The target is the S4 RNA-binding domain of the small ribosomal subunit protein uS4 from Methanocorpusculum labreanum. Its site runs from a loop carrying Gly11 and Arg14, along a helix bearing Gln18, Gln21, Leu22 and His25, to His27 and the stretch around Tyr52. The binder is a 73-residue minibinder that lays two helices across this surface. All structures and outcomes here come from computation, with nothing measured by experiment.

Target sequence: RRLQTIVYRKGLARSPKQARQLITHGHIAINGQRVSVPSYMVSIAEEAGIMYYATSSLGDEANGERQRIMNQR

Starting binder: MDEEELRRIVQGLRALIEDMVNKSRKIREDVRKPGGPDPRKVRRRMRFYRDFIRMAREQIEEIERVLERRARQ

The predicted pose of the binder on its target:
Amino acid sequence: RRLQTIVYRKGLARSPKQARQLITHGHIAINGQRVSVPSYMVSIAEEAGIMYYATSSLGDEANGERQRIMNQR
Amino acid sequence: MDEEELRRIVQGLRALIEDMVNKSRKIREDVRKPGGPDPRKVRRRMRFYRDFIRMAREQIEEIERVLERRARQ
Repeated sequence: RRLQTIVYRKGLARSPKQARQLITHGHIAINGQRVSVPSYMVSIAEEAGIMYYATSSLGDEANGERQRIMNQR
Repeated sequence: MDEEELRRIVQGLRALIEDMVNKSRKIREDVRKPGGPDPRKVRRRMRFYRDFIRMAREQIEEIERVLERRARQ
């Protein structure tokens, strides 16, 4: 169960090629830990923790304010 | 997919777009320097960012429409 396949299946990417590029460029994390290996074997427990990784997300406190505003709209 | 997961995806996409825009700007600056990154690799990465950002904005709009419909209950 490769990370590339799961990123594609979860809809984080529109193609397996895009999923691979997201991973190799460091834009995917598992439970907050960045993983840049497309062939990483993902456990069932890890699948729920797969999400985008972004340097700007390191300021989650600031993102929380934006998230609250978006939820109101 | 539940509404909480959809909101997490939107937040992640917005943060990632911001990162990709910032990285695109820095790469353009660095490519002008002597000994900078290979122009062919730069063009390939910039194309990937452009394509992903366009797709990501479309997906955010679609997800927000879904969330708005569910909020009208």

Each design is made from the template, the best binder so far, and compared with it. Swaps always refer to the binder.

The first swap is D19S. Asp19, in the first helix, rests against the target's Ala54 and Thr55 and hydrogen-bonds to Thr55 and Ser56. For this variant, predicted affinity declines. No reliable binding arrangement emerges, perhaps because serine is too short to keep those bonds.

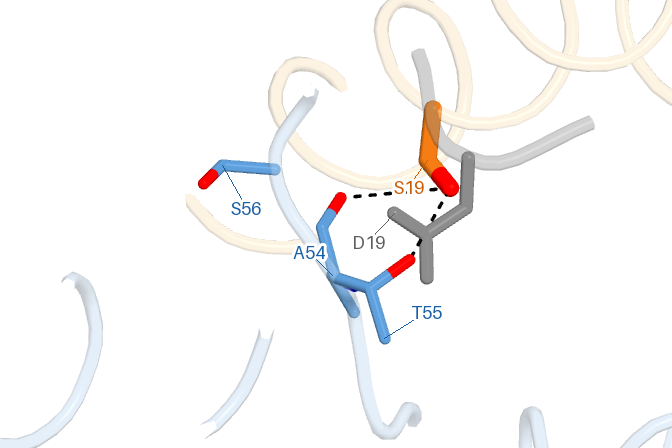
D19S beside the target's Ala54, Thr55 and Ser56, with the old side chain gray, the new one orange and target residues blue. Each close-up shows one of several predicted models, with close polar atoms joined by dashes; the text follows the consensus of the predictions, so the two can differ.

Next come E18S and R45L. Glu18 lies against the target's Ser56, and Arg45, in the second helix, against His25. Together they increase predicted affinity, and this design becomes the template. Ser18 only grazes Ser56, Leu45 keeps the His25 contact, and the binder's Tyr49 gains a hydrogen bond to His27. Leucine may suit the histidine ring better than a charged arginine, though neither swap is tested alone.

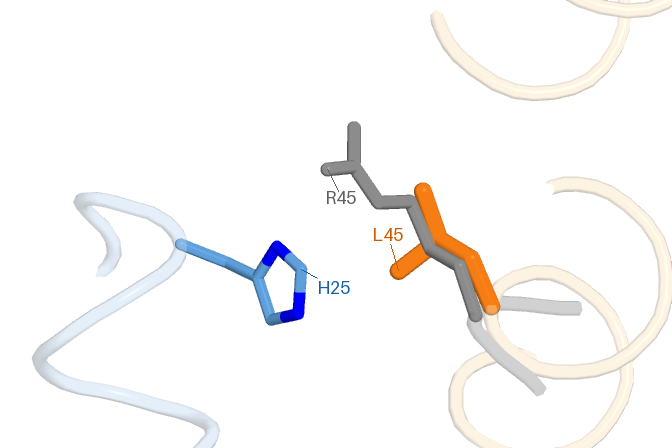
R45L with the target's His25.

F48M and Q59Y alter Phe48, which covers the target's Gln21 and Leu22, and Gln59, which brushes Arg14. Predicted binding is sharply down. The binder shifts, Met48 sits on His25, and Tyr59 hydrogen-bonds to the Gly11 backbone. The binder's Leu45 loses His25 and its Tyr49 loses His27, which may outweigh the gains at the loop.

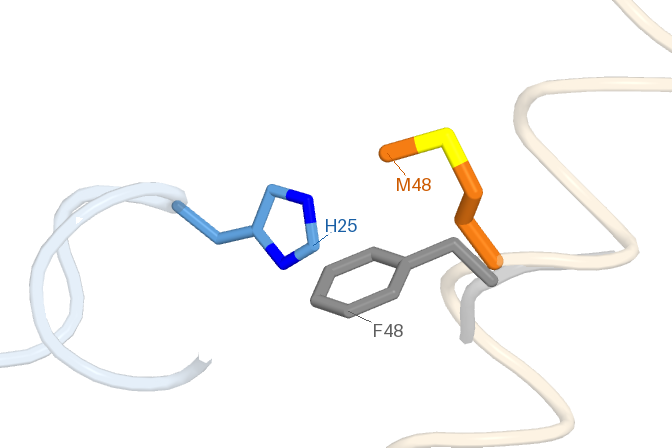
F48M with the target's His25, the old binder overlaid on the new pose.

F52D replaces a ring that contacts the target's Gln18, Leu22 and Tyr52. The model shows no real departure from the template, which stays. The binder repositions, Asp52 hydrogen-bonds to Gln21, His25 and His27, and the binder's Met55 takes over Leu22. The new polar bonds seem roughly to repay the lost hydrophobic packing.

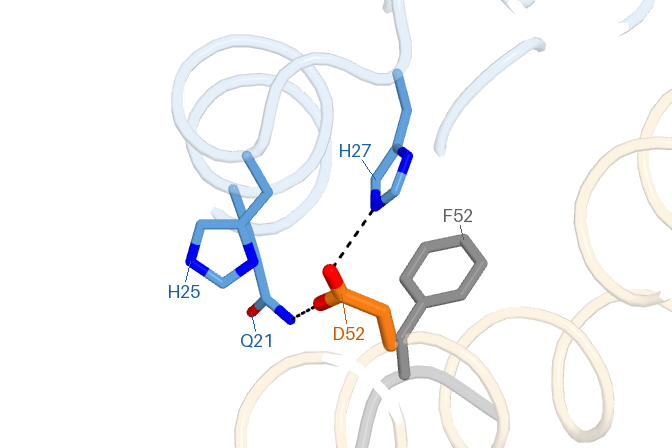
F52D with the target's Gln21, His25 and His27, the old binder overlaid on the new pose.

The binder is then changed by K41R, R54P and Q59Y. Lys41 and Arg54 have no lasting target contact, while Gln59 skims the target's Arg14. What follows is a predicted enhancement, and all three are carried forward. Tyr59 hydrogen-bonds to the Gly11 backbone and leans on Arg14, which gains a salt bridge from the binder's Glu62. Arg41 and Pro54 remain off the interface. The tyrosine is a plausible contributor, but its share cannot be separated, and proline normally strains a helix.

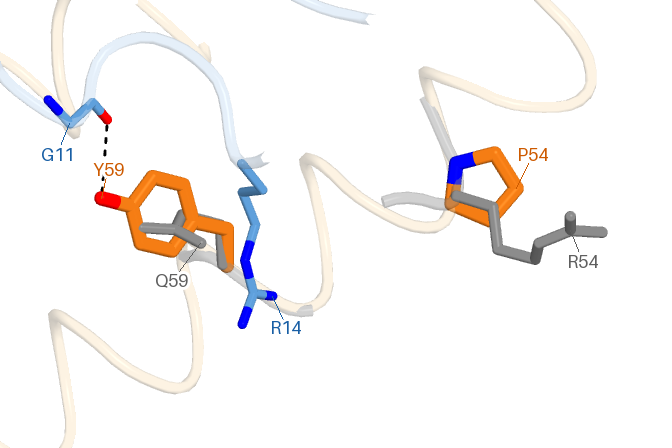
Q59Y and R54P with the target's Gly11 and Arg14, the old binder overlaid on the new pose.

L13M, R14Q and L45H involve Leu13, which touches the target's Tyr52, the binder's own Arg14, which has no steady partner, and Leu45, which touches His25. Computed affinity declines steeply. Met13 keeps Tyr52 and Gln14 stays free, but His45 hardly reaches His25 and the binder's Phe48 loses Leu22. Looser packing along the target helix may be responsible.

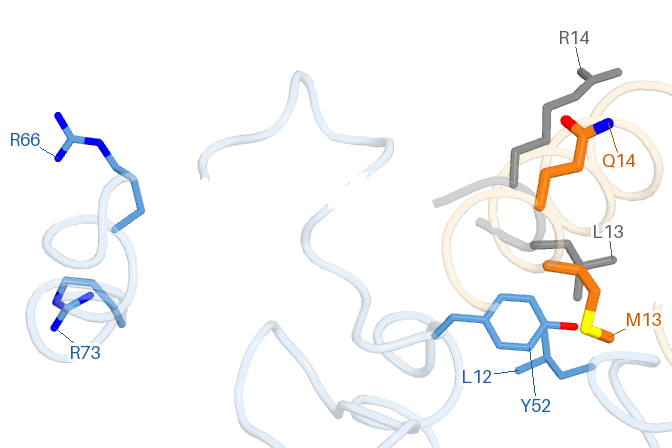
L13M and R14Q with the target's Leu12, Tyr52, Arg66 and Arg73.

E61A trims a second-helix glutamate with no persistent target contact. The change leaves predicted affinity essentially unaltered and is not kept. Ala61 finds no partner either, as suits a position outside the interface.

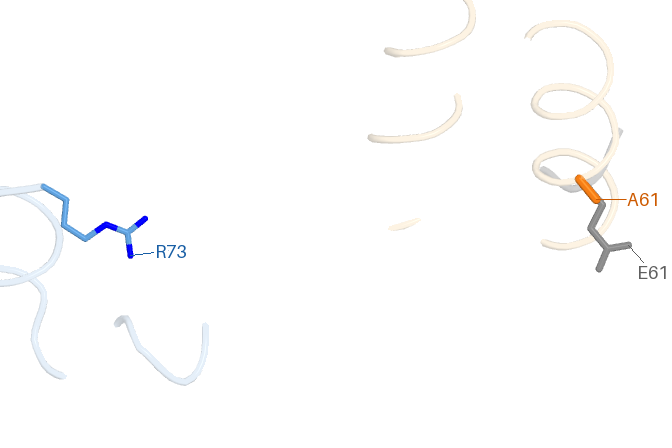
E61A with the target's Arg73.

F52D returns on the present template, where Phe52 sits against the target's Gln18 and Leu22. Predicted binding is up, and this becomes the template. The binder shifts, and Asp52 again hydrogen-bonds to Gln21, His25 and His27, whose side chains can all donate to a carboxylate. The binder's Ile9 reaches Gly11 and its Met55 meets Gln18 and Gln21, while Leu45 and Phe48 give up contacts. The same swap was neutral before K41R, R54P and Q59Y, so its value evidently depends on context, possibly on Tyr59 holding the loop.

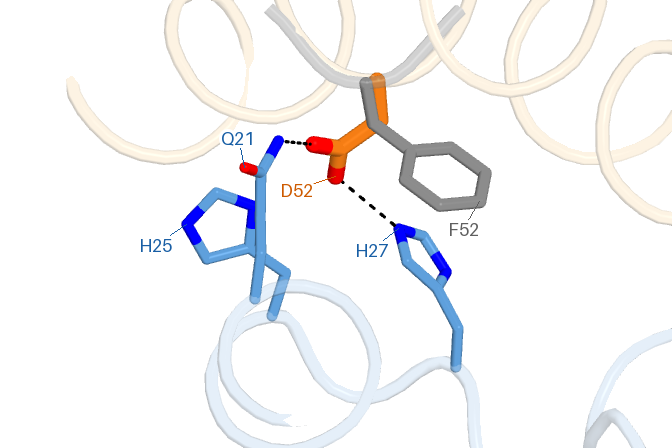
F52D with the target's Gln21, His25 and His27, the old binder overlaid on the new pose.

I9S and D52G remove Ile9, which lies on the target's Gly11, and Asp52, with its bonds to Gln21, His25 and His27. The prediction is a large decline from the template. The binder can no longer be placed with confidence. Both helices probably lose a foothold, and glycine may also loosen the second.

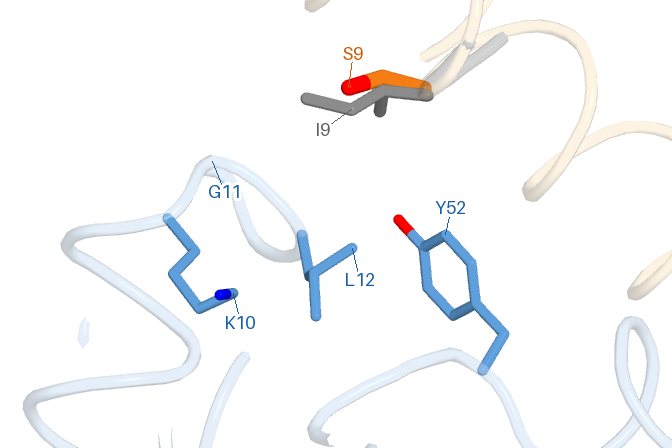
I9S with the target's Lys10, Gly11, Leu12 and Tyr52, the variant overlaid on the earlier pose.

Y59F takes the hydroxyl from Tyr59, which hydrogen-bonds to the target's Gly11 backbone and lies along Gly11, Ala13 and Arg14. The expected result is impaired binding. Phe59 still contacts Leu12, Ala13 and Arg14, but the hydrogen bond is gone, and the binder's Leu16 loses the target's Tyr52. The hydroxyl seems to help fix the ring on the loop.

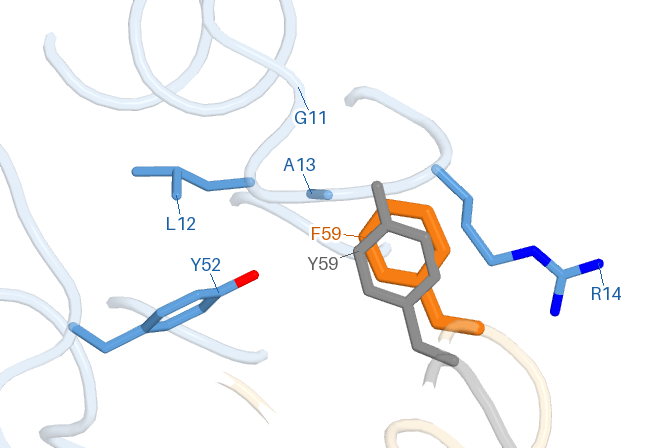
Y59F with the target's Gly11, Leu12, Ala13, Arg14 and Tyr52.

M46L changes a second-helix methionine that makes no regular contact with the target. Modelled affinity improves, and the swap joins the template. Leu46 is also clear of the target, so the contacts offer no explanation.

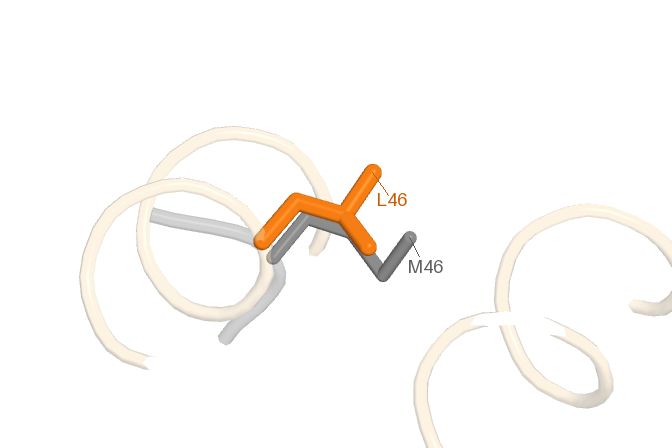
M46L, with no target residue near enough to draw.

D52Y puts a ring in place of the aspartate bonded to the target's Gln21, His25 and His27. This greatly decreases predicted affinity. The binder moves, its new tyrosine settles on Gln18 and Leu22 as phenylalanine did, and its Ile9 and Met55 leave Gly11 and Gln21. Contacts regained by the binder's Leu45 and Phe48 apparently cannot replace the polar network.

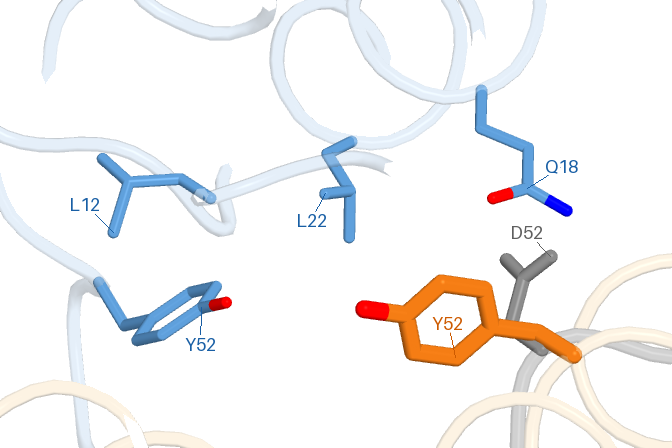
D52Y with the target's Leu12, Gln18, Leu22 and Tyr52, the old binder overlaid on the new pose.

I9W, D52Y and Y59E together replace Ile9 on the target's Gly11, Asp52 among Gln21, His25 and His27, and Tyr59 on the loop. Computed binding is far down. In a shifted pose, Trp9 touches Gly11 and Leu12, the binder's Tyr52 bonds to the Leu12 backbone, and Glu59 pairs with Arg14 as the binder's Glu62 lets go. One salt bridge merely replaces another, and D52Y alone was already costly, so the tryptophan cannot be judged.

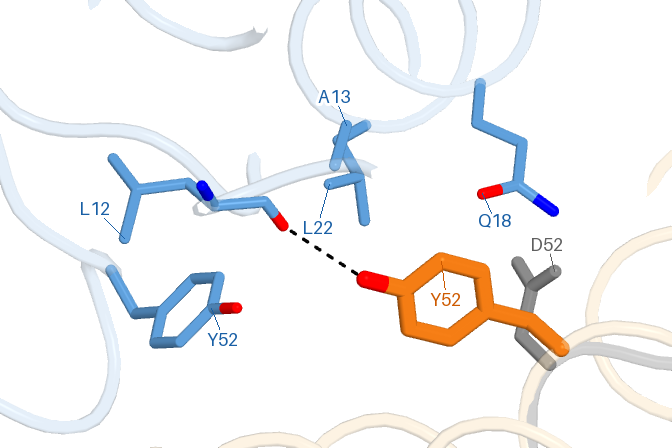
D52Y with the target's Leu12, Ala13, Gln18, Leu22 and Tyr52, the old binder overlaid on the new pose.

Y59L substitutes leucine for the tyrosine that spans the target's Gly11, Ala13 and Arg14. The calculation puts it well below the template. Leu59 makes only glancing contacts, and the binder's Ile9 and Tyr49 lose Gly11 and His27. The drop exceeds that for phenylalanine, suggesting that the flat ring matters as well as the hydroxyl.

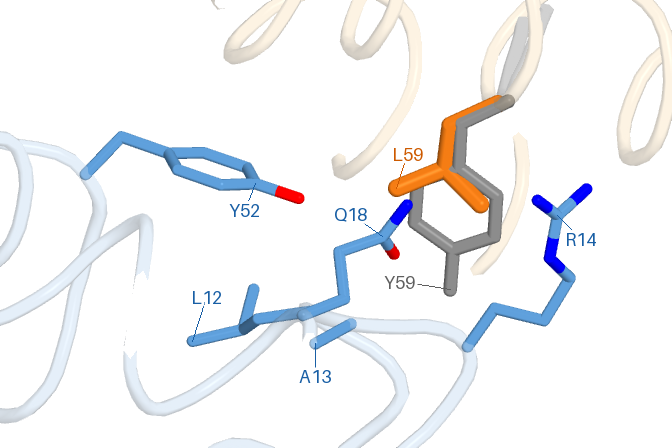
Y59L with the target's Leu12, Ala13, Arg14, Gln18 and Tyr52, the old binder overlaid on the new pose.

L13F and A15L enlarge Leu13, on the target's Tyr52, and Ala15, which just reaches Ala54 and Thr55. A severe impairment is predicted. Phe13 adds Leu22 and Leu15 presses on Thr55, but the binder's Met55 loses Gln21. The extra bulk may disturb how the helices seat, though the contacts do not clearly explain so large a loss.

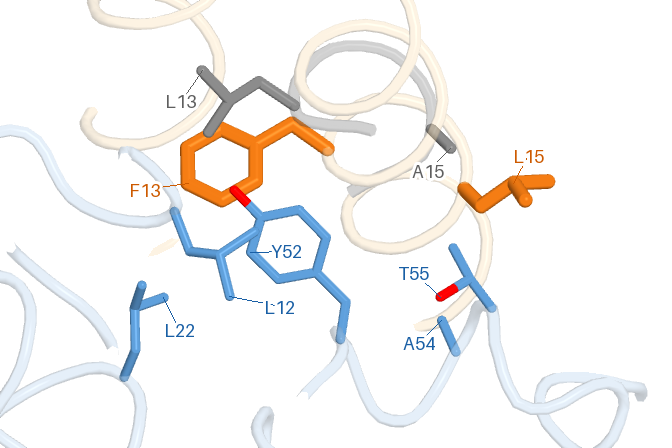
L13F and A15L with the target's Leu12, Leu22, Tyr52, Ala54 and Thr55.

L13K, D51E and E58Q affect Leu13 on the target's Tyr52, Asp51 at the edge of Gln21, and Glu58, salt-bridged to Arg14. Predicted affinity falls steeply, with no dependable model of the complex. Putting a charge into a hydrophobic contact and removing a salt bridge could both contribute.

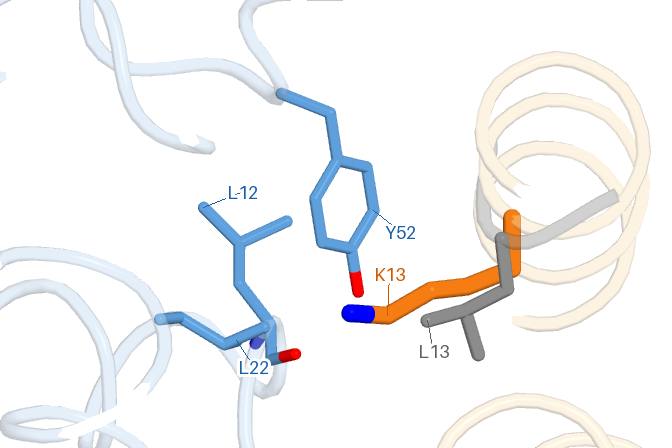
L13K with the target's Leu12, Leu22 and Tyr52, the variant overlaid on the earlier pose.

L13D alone changes the leucine against the target's Tyr52. It greatly decreases expected affinity, and again no convincing pose appears. A carboxylate is probably expensive to strip of water beside that ring, and aspartate also favors helices less than leucine does.

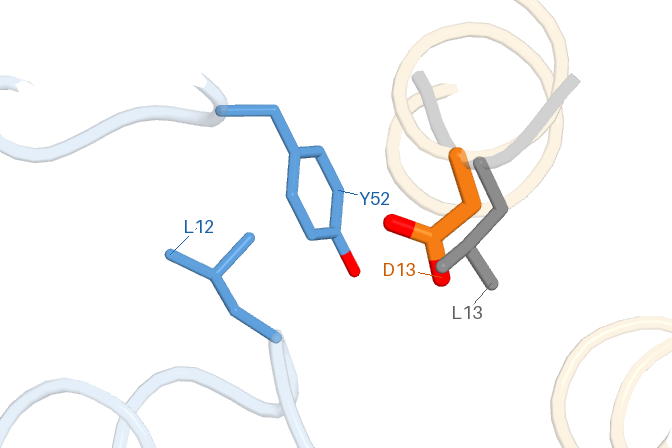
L13D with the target's Leu12 and Tyr52, the variant overlaid on the earlier pose.

D19F and D52N replace Asp19, now on the target's Ala54, and Asp52, bonded to Gln21, His25 and His27. Predicted binding is heavily down. The binder shifts, Phe19 lands on His27, which the binder's Met20 and Tyr49 vacate, and Asn52 only skirts Gln18 and Gln21. Either the amide cannot stand in for the carboxylate or the new ring displaces it, and both may be true.

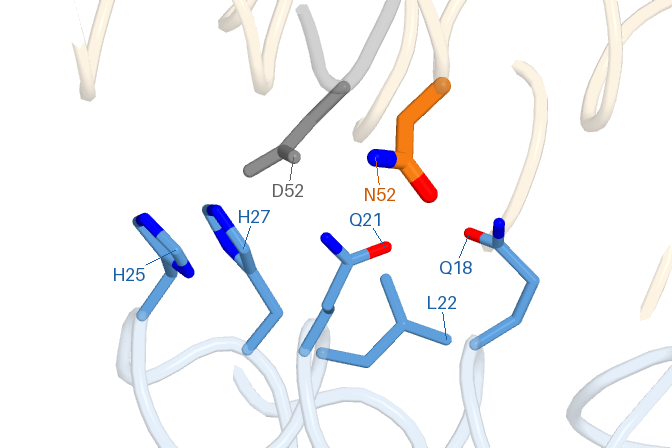
D52N with the target's Gln18, Gln21, Leu22, His25 and His27.

The best design overall is the template completed by M46L, which also carries E18S, K41R, R45L, F52D, R54P and Q59Y. It is predicted to bind far better than the starting binder, with a confidently modelled interface.

Final binder: MDEEELRRIVQGLRALISDMVNKSRKIREDVRKPGGPDPRRVRRLLRFYRDDIPMAREYIEEIERVLERRARQ

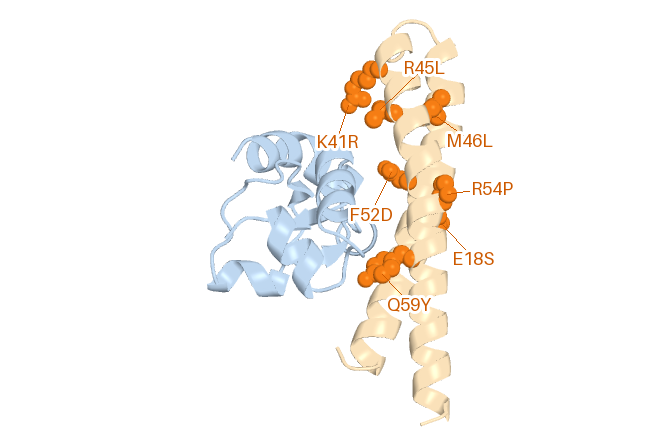
The final complex, target pale blue and binder pale orange, with side chains that differ from the start as orange spheres.

For this target, the predictions favor a binder held at three places. At binder position 52, they favor aspartate facing the target's Gln21, His25 and His27, once the rest of the binder supports that pose, with Phe48, Tyr49 and Met55 packing around it. At position 59, they favor tyrosine, its ring along the target's loop and its hydroxyl at the Gly11 backbone, while the binder's Glu58 and Glu62 pair with Arg14. On the first helix, they favor moderately sized hydrophobic residues: Ile9 at the target's Gly11, Leu13 and Leu16 at its Tyr52, and Met20 at its His27.

The predictions argue against charge at binder position 13, shortening Asp19 to serine, returning a ring to position 52, and taking the hydroxyl or ring from position 59. Added bulk at 13 and 15, and glycine or asparagine at 52, also fare poorly, though each is seen only in combination.